Target, a DUF285 domain-containing protein from Phocaeicola (possibly a single domain of it): MSKLYKPGSLKELRELVNNETVCLGDIDTSLITDMSWLFCDSKRTDFDGLETWDTSHVTTMERMFLRAKYFNHPIGNWDVSSVTNMECIFCGCSNFISR

Starting design, a 94-residue minibinder: DEARADFREFIEELREFAREYGGPYRSEDESPEEFQEKLDEIFDRFIRKYRPQLSPAVRQMLFILQVTFFQAIKSGRPIDLDFVFTLKELIEAQ

Here is the predicted structure of the unmutated complex.
Amino acid sequence: MSKLYKPGSLKELRELVNNETVCLGDIDTSLITDMSWLFCDSKRTDFDGLETWDTSHVTTMERMFLRAKYFNHPIGNWDVSSVTNMECIFCGCSNFISR
Amino acid sequence: DEARADFREFIEELREFAREYGGPYRSEDESPEEFQEKLDEIFDRFIRKYRPQLSPAVRQMLFILQVTFFQAIKSGRPIDLDFVFTLKELIEAQ
Repeated sequence: MSKLYKPGSLKELRELVNNETVCLGDIDTSLITDMSWLFCDSKRTDFDGLETWDTSHVTTMERMFLRAKYFNHPIGNWDVSSVTNMECIFCGCSNFISR
Repeated sequence: DEARADFREFIEELREFAREYGGPYRSEDESPEEFQEKLDEIFDRFIRKYRPQLSPAVRQMLFILQVTFFQAIKSGRPIDLDFVFTLKELIEAQ
């Protein structure tokens, strides 16, 4: 129902996503306009809830997942109509699931 | 014009990428990581050049396309070329 956190800046958002005890789905991102580099070099293996993020006000996702080795989560539903910079959003996501 | 020509070349690069990735003669030396690097280059080259000129609708469609290719590679699944063609036509209609 309601989300537990409502960060007002990229700095606050980054602190939340780097906190191991915070579920990404508990974060209300509706105030965020900048997500650049957010998961850069992330070692997270669980991105549950990321698909629920409100991205409609985000203007940049530049290198958002740069070298996020384990990132593979469905985000195709995101509204990125306001995003004007997606440069290298998935660059260096090199650890693929082995079979 | 230049933008339309570059877009057609971009789409051709994606089609060739999809054929190579899903083809029966896929190189034994090419890992999923190498395919991801190729994909990043294709998208980044086009997006970087046309970033200020793309409409919101086109940016949304390119994002969906990029996510589709990315997830297919990460999951080891074939790329849906019918979907690529559909998005190409929607973008050209813009």

The site lies in the target's loops, between K69 and I97. It combines hydrophobic side chains (F71, I75, W78, V80, M86, F90), exposed backbone groups and the acidic E87. The binder meets it with helices 2 and 3. All structures and changes in binding described here are computed, not measured. Each mutant is built on and compared with the template, the best design up to that point.

## Mutant 1: Q60Y/F63L

Q60Y/F63L, within the binding region, is predicted to strongly disfavor binding. In the template, Q60 hydrogen-bonds to the backbone of target W78, V80 and S81, while F63 rests on target I75, W78, V80 and M86. The mutant cannot be placed reliably. Losing the amide or shrinking the hydrophobic side chain could each be responsible.

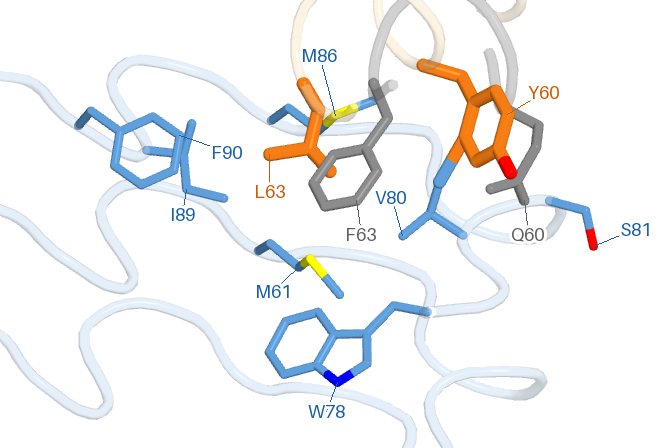
Q60Y/F63L near target W78, V80, S81 and M86, with old side chains gray, new ones orange and target residues blue. Here and below, any dashes link polar atoms that lie close in one sampled model; the text counts only contacts that most of the models share.

## Mutant 2: E34Q

With E34Q, predicted binding stays put. The swap removes a charge from helix 2, but neither side chain keeps contact with the target.

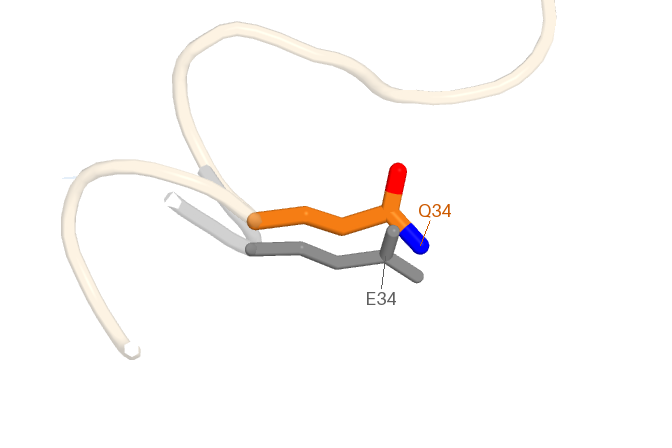
E34Q, with no target residue close enough to draw.

## Mutant 3: V67I/I73A

Modelled binding after V67I/I73A is far worse than the template's. V67 sits against target I75 and F90, whereas I73 makes no lasting target contact. The mutant's placement is uncertain. Isoleucine may crowd a snug site, or alanine may weaken the binder's own packing.

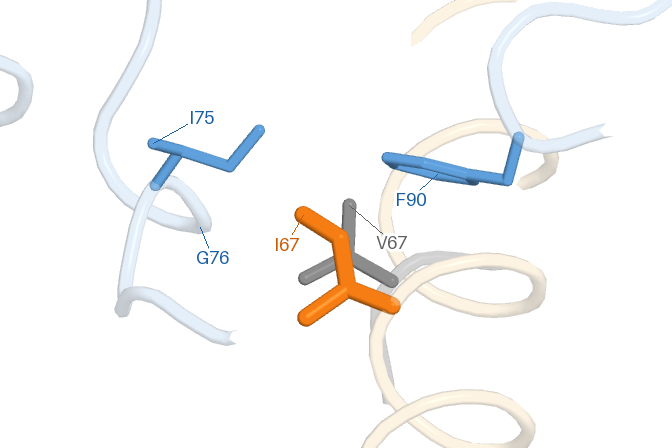
V67I beside target I75, G76 and F90.

## Mutant 4: E33L/R51I

With E33L/R51I, the binder is expected to hold the target about as before. Position 33 keeps its contact with target S94 but loses F96. R51 gives up a hydrogen bond to target N85 and a salt bridge to E87. I51 instead lies against target T84 and M86, and binder I47 also reaches M86. New packing may offset the lost polar bonds.

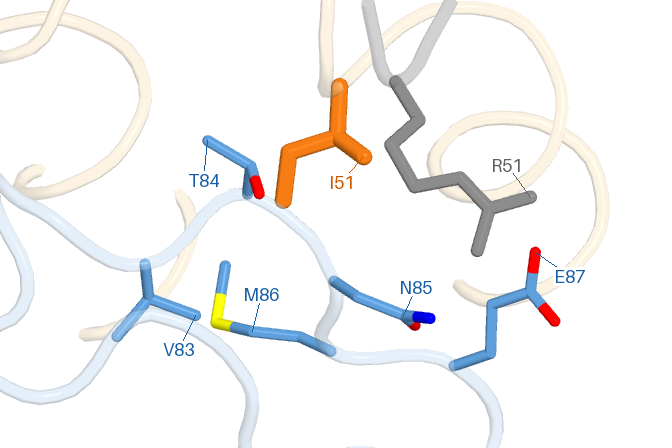
R51I beside target T84, N85, M86 and E87.

## Mutant 5: F63I/Q66E

In this binder, F63I/Q66E sharply reduces predicted binding, and no dependable complex emerges. The swaps remove the ring that spans the target's hydrophobic patch and put a charge at a position touching target F90. Either could be costly.

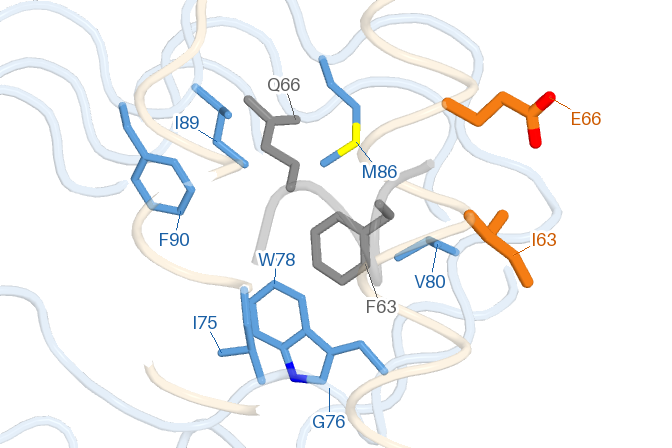
F63I/Q66E near target I75, W78, M86 and F90.

## Mutant 6: Q60H/F70D

Q60H/F70D is computed to weigh heavily against binding, again without a reliable placement. F70 normally nestles against target F71, F90 and C93, a poor environment for aspartate. Histidine may also fail to reproduce the backbone hydrogen bonds of Q60.

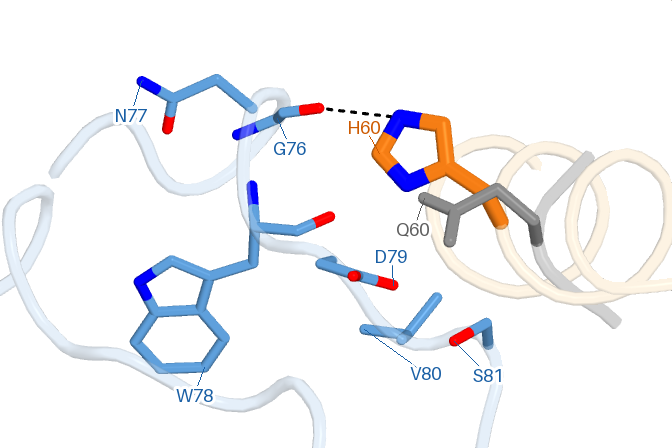
Q60H beside target W78, D79, V80 and S81.

## Mutant 7: R51L

With R51L, predicted binding goes up. Leucine trades arginine's polar bonds for packing against target T84, N85 and M86. Binder P52 gains contact with target T84, and K74 forms a backbone-to-backbone hydrogen bond with target I97, although R59 and Q60 lose some contacts. A compact nonpolar side chain apparently suits this spot better than a flexible, charged one. This mutant becomes the template.

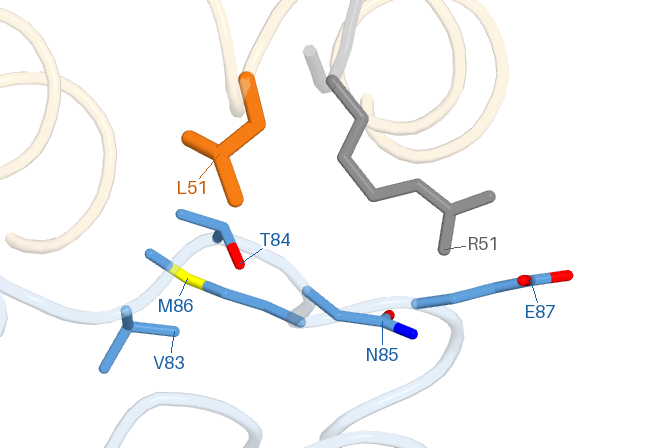
R51L beside target T84, N85, M86 and E87.

## Mutant 8: Q66H/Q71R

Modelled binding after Q66H/Q71R is better than the template's. H66 lies against target F90, as glutamine did. R71 exchanges a hydrogen bond to the backbone of target H73 for one to N72, and packs along H73 and P74. Arginine's longer reach may help, though the swaps are not separated here. Both are carried forward.

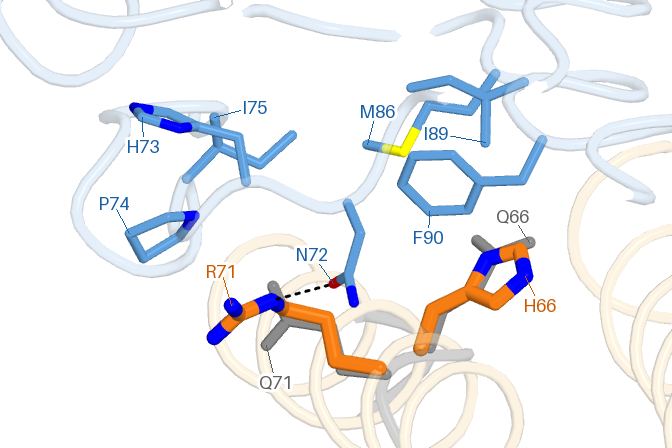
Q66H/Q71R near target N72, H73, P74 and F90.

## Mutant 9: D44V/F70W

With D44V/F70W, the binder is expected to hold the target much more loosely. V44 still touches target C88 but cannot make aspartate's hydrogen bond to its backbone. W70 keeps target F71 and F90 and bonds to the F90 backbone, but loses C93. Binder R48 also approaches the like-charged target R63, and contacts with target F96 and M86 are lost. The larger ring may shift the binder, or the missing D44 bond may matter more.

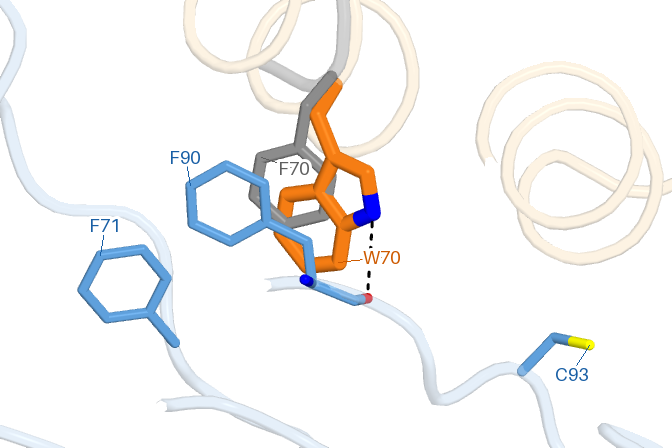
F70W beside target F71, F90 and C93.

## Mutant 10: R59W/K74V

R59W/K74V greatly reduces predicted binding. K74 hydrogen-bonds to the backbone of target K69, F71 and N95, and pairs through its own backbone with I97. Valine retains only the packing on target N72 and F96. W59 moves its hydrogen bond from the backbone of target S81 to that of V83 and lies on T84 and M86, where binder I47 and P52 lose contact. Both the lost lysine bonds and tryptophan's bulk are plausible causes.

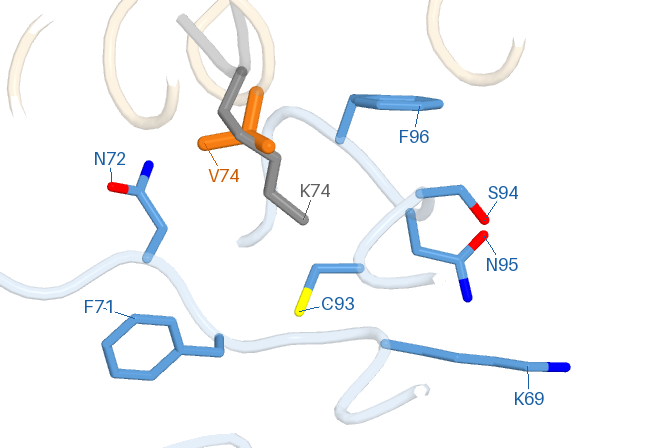
K74V near target K69, F71, N72, N95 and F96.

## Mutant 11: E37D

E37D has a neutral influence on computed binding. E37 has no persistent target contact, and aspartate only grazes target S94. Binder K74 loses its bonds to target N95 and I97, and I73 leaves F96, suggesting that these outer contacts are dispensable. The template is unchanged.

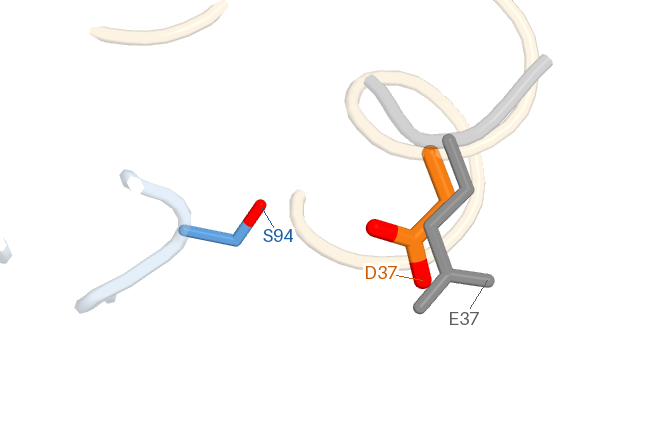
E37D near target S94.

## Mutant 12: E89A

With E89A, predicted binding holds level. This helix 4 position does not engage the target with either side chain.

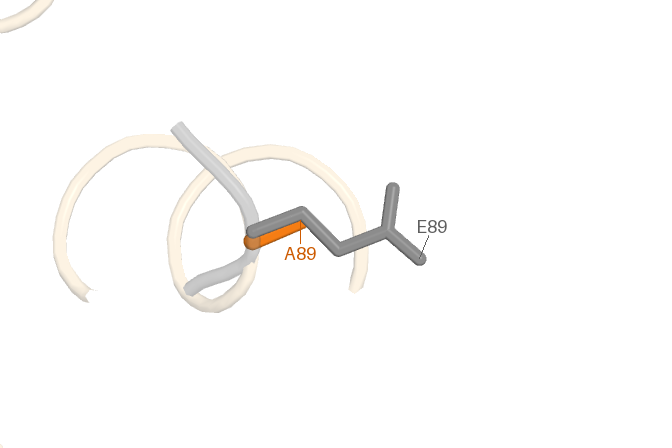
E89A, with no target residue within drawing range.

## Mutant 13: L51Y/F70T

Modelled binding after L51Y/F70T falls far below the template's. Y51 keeps most of leucine's contacts but loses target N85, and binder I47, P52 and R59 lose contacts nearby. T70 merely brushes target F90, leaving F71 and C93. The missing phenyl ring is a likely cause, although tyrosine's bulk may contribute.

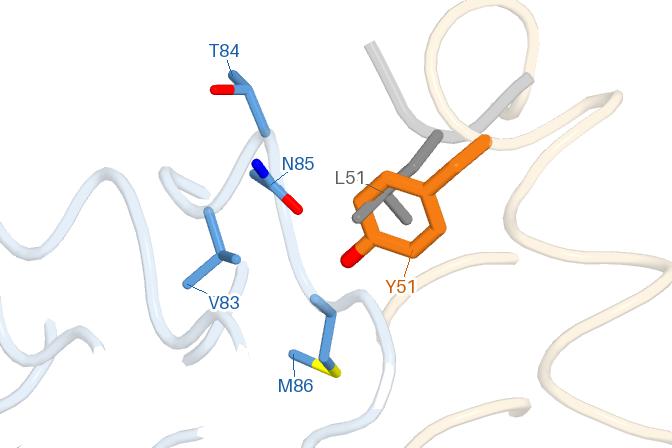
L51Y beside target V83, T84, N85 and M86.

## Mutant 14: P52A

With P52A, the binder is expected to bind as before. Alanine touches target T84 just as proline does, so the ring appears unnecessary. The template keeps proline.

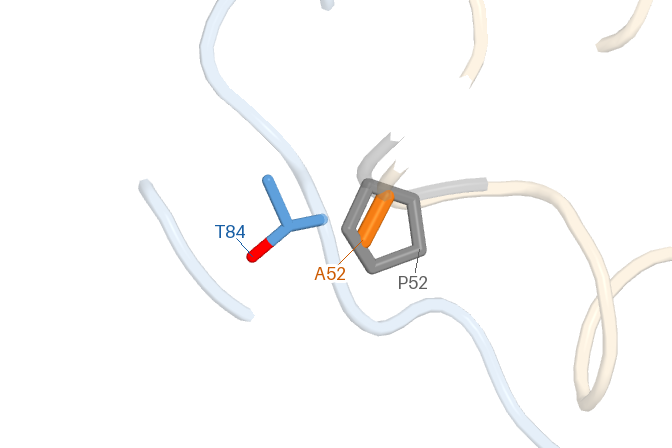
P52A beside target T84.

## Mutant 15: L51R/R71Q

L51R/R71Q, which restores the starting residues at both positions, markedly reduces predicted binding. R51 only skims target T84, N85 and E87, where leucine packed along V83 to M86. Q71 returns to the backbone of target H73, giving up N72 and P74. H66 is still present, so it evidently cannot sustain the earlier gains alone.

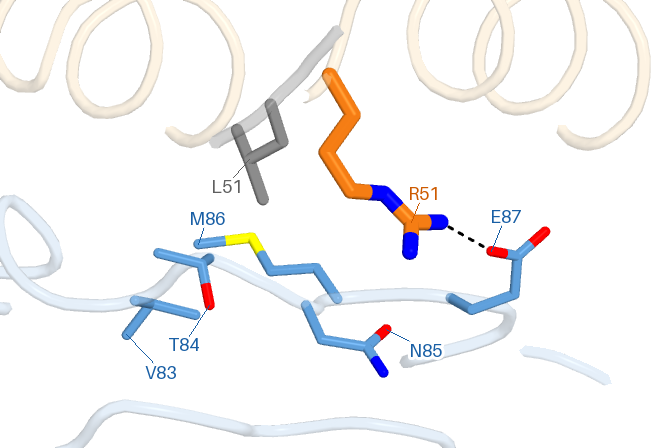
L51R near target T84, N85, M86 and E87.

## Mutant 16: E34Q/F85D

E34Q/F85D is predicted to favor binding. Neither position holds a target contact before or after, so the contacts do not explain the gain. E34Q alone was neutral in an earlier template, which tentatively points to F85D in helix 4. Both swaps enter the template.

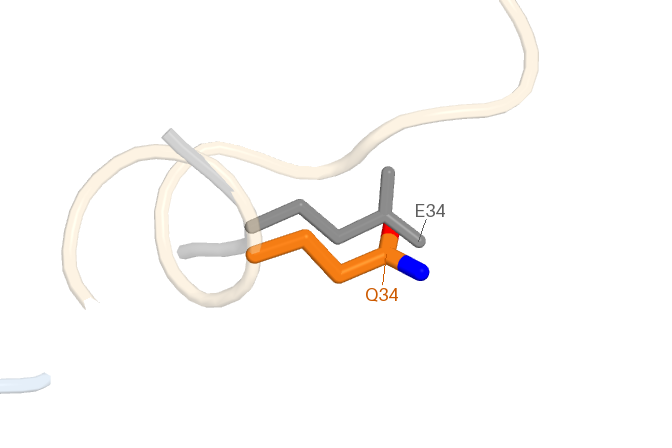
E34Q, with no target residue near enough to appear.

## Mutant 17: P52A/R71N

With P52A/R71N, predicted binding goes down. A52 still meets target T84. N71 keeps the hydrogen bond to target N72 but loses the packing on H73 and P74. Since P52A alone was neutral, the shorter side chain at 71 is the probable cause.

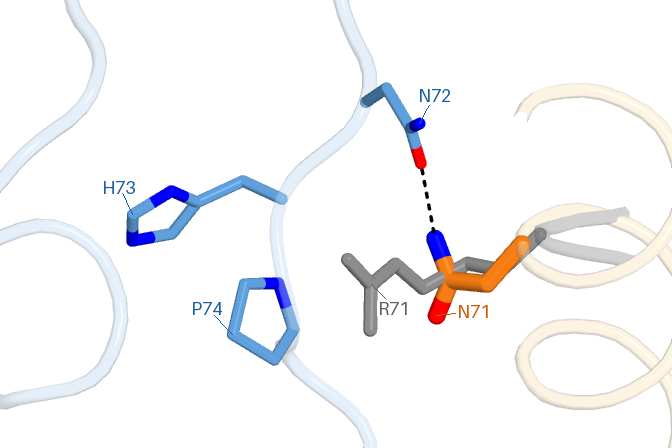
R71N beside target N72, H73 and P74.

## The resulting design

Mutant 16 is the best overall. It carries E34Q/R51L/Q66H/Q71R/F85D, is predicted to bind far better than the starting design, and has a confidently modelled interface.

Final sequence: DEARADFREFIEELREFAREYGGPYRSEDESPEQFQEKLDEIFDRFIRKYLPQLSPAVRQMLFILHVTFFRAIKSGRPIDLDFVDTLKELIEAQ

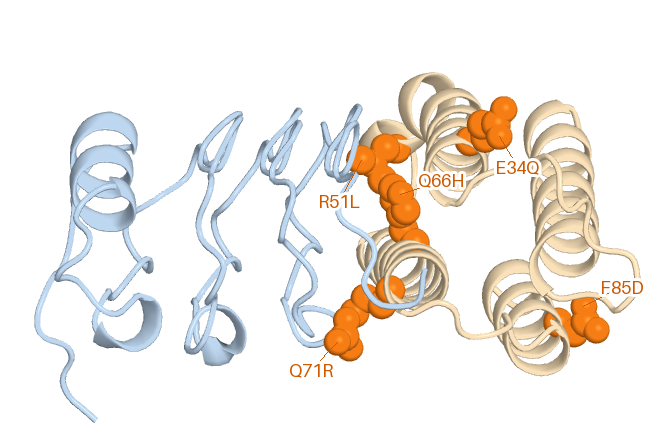
The final complex, with the target pale blue, the binder pale orange and side chains that differ from the start as orange spheres.

The predictions favor a hydrophobic center on helix 3, with binder F63, V67 and F70 covering the target surface formed by F71, I75, W78, V80, M86 and F90. Around it, they favor polar side chains that reach the target's loop backbone: binder D44, R59, Q60 and K74. Every mutant altering one of these central or polar positions fares far worse, though always with a second swap, so their individual importance is inferred.

The modelled gains favor leucine at binder position 51, against target T84 and N85, and arginine at 71, long enough to bond to target N72 while lying along H73 and P74. Binder H66 is accommodated beside target F90, and R48 supplies a salt bridge to target E87. Binder positions 34, 37, 52 and 89 tolerate the swaps tried, while the apparent benefit of D85 remains unexplained. The predictions argue against resizing or charging the hydrophobic center, replacing the backbone-binding side chains with nonpolar or aromatic ones, returning to arginine at 51, and shortening the side chain at 71.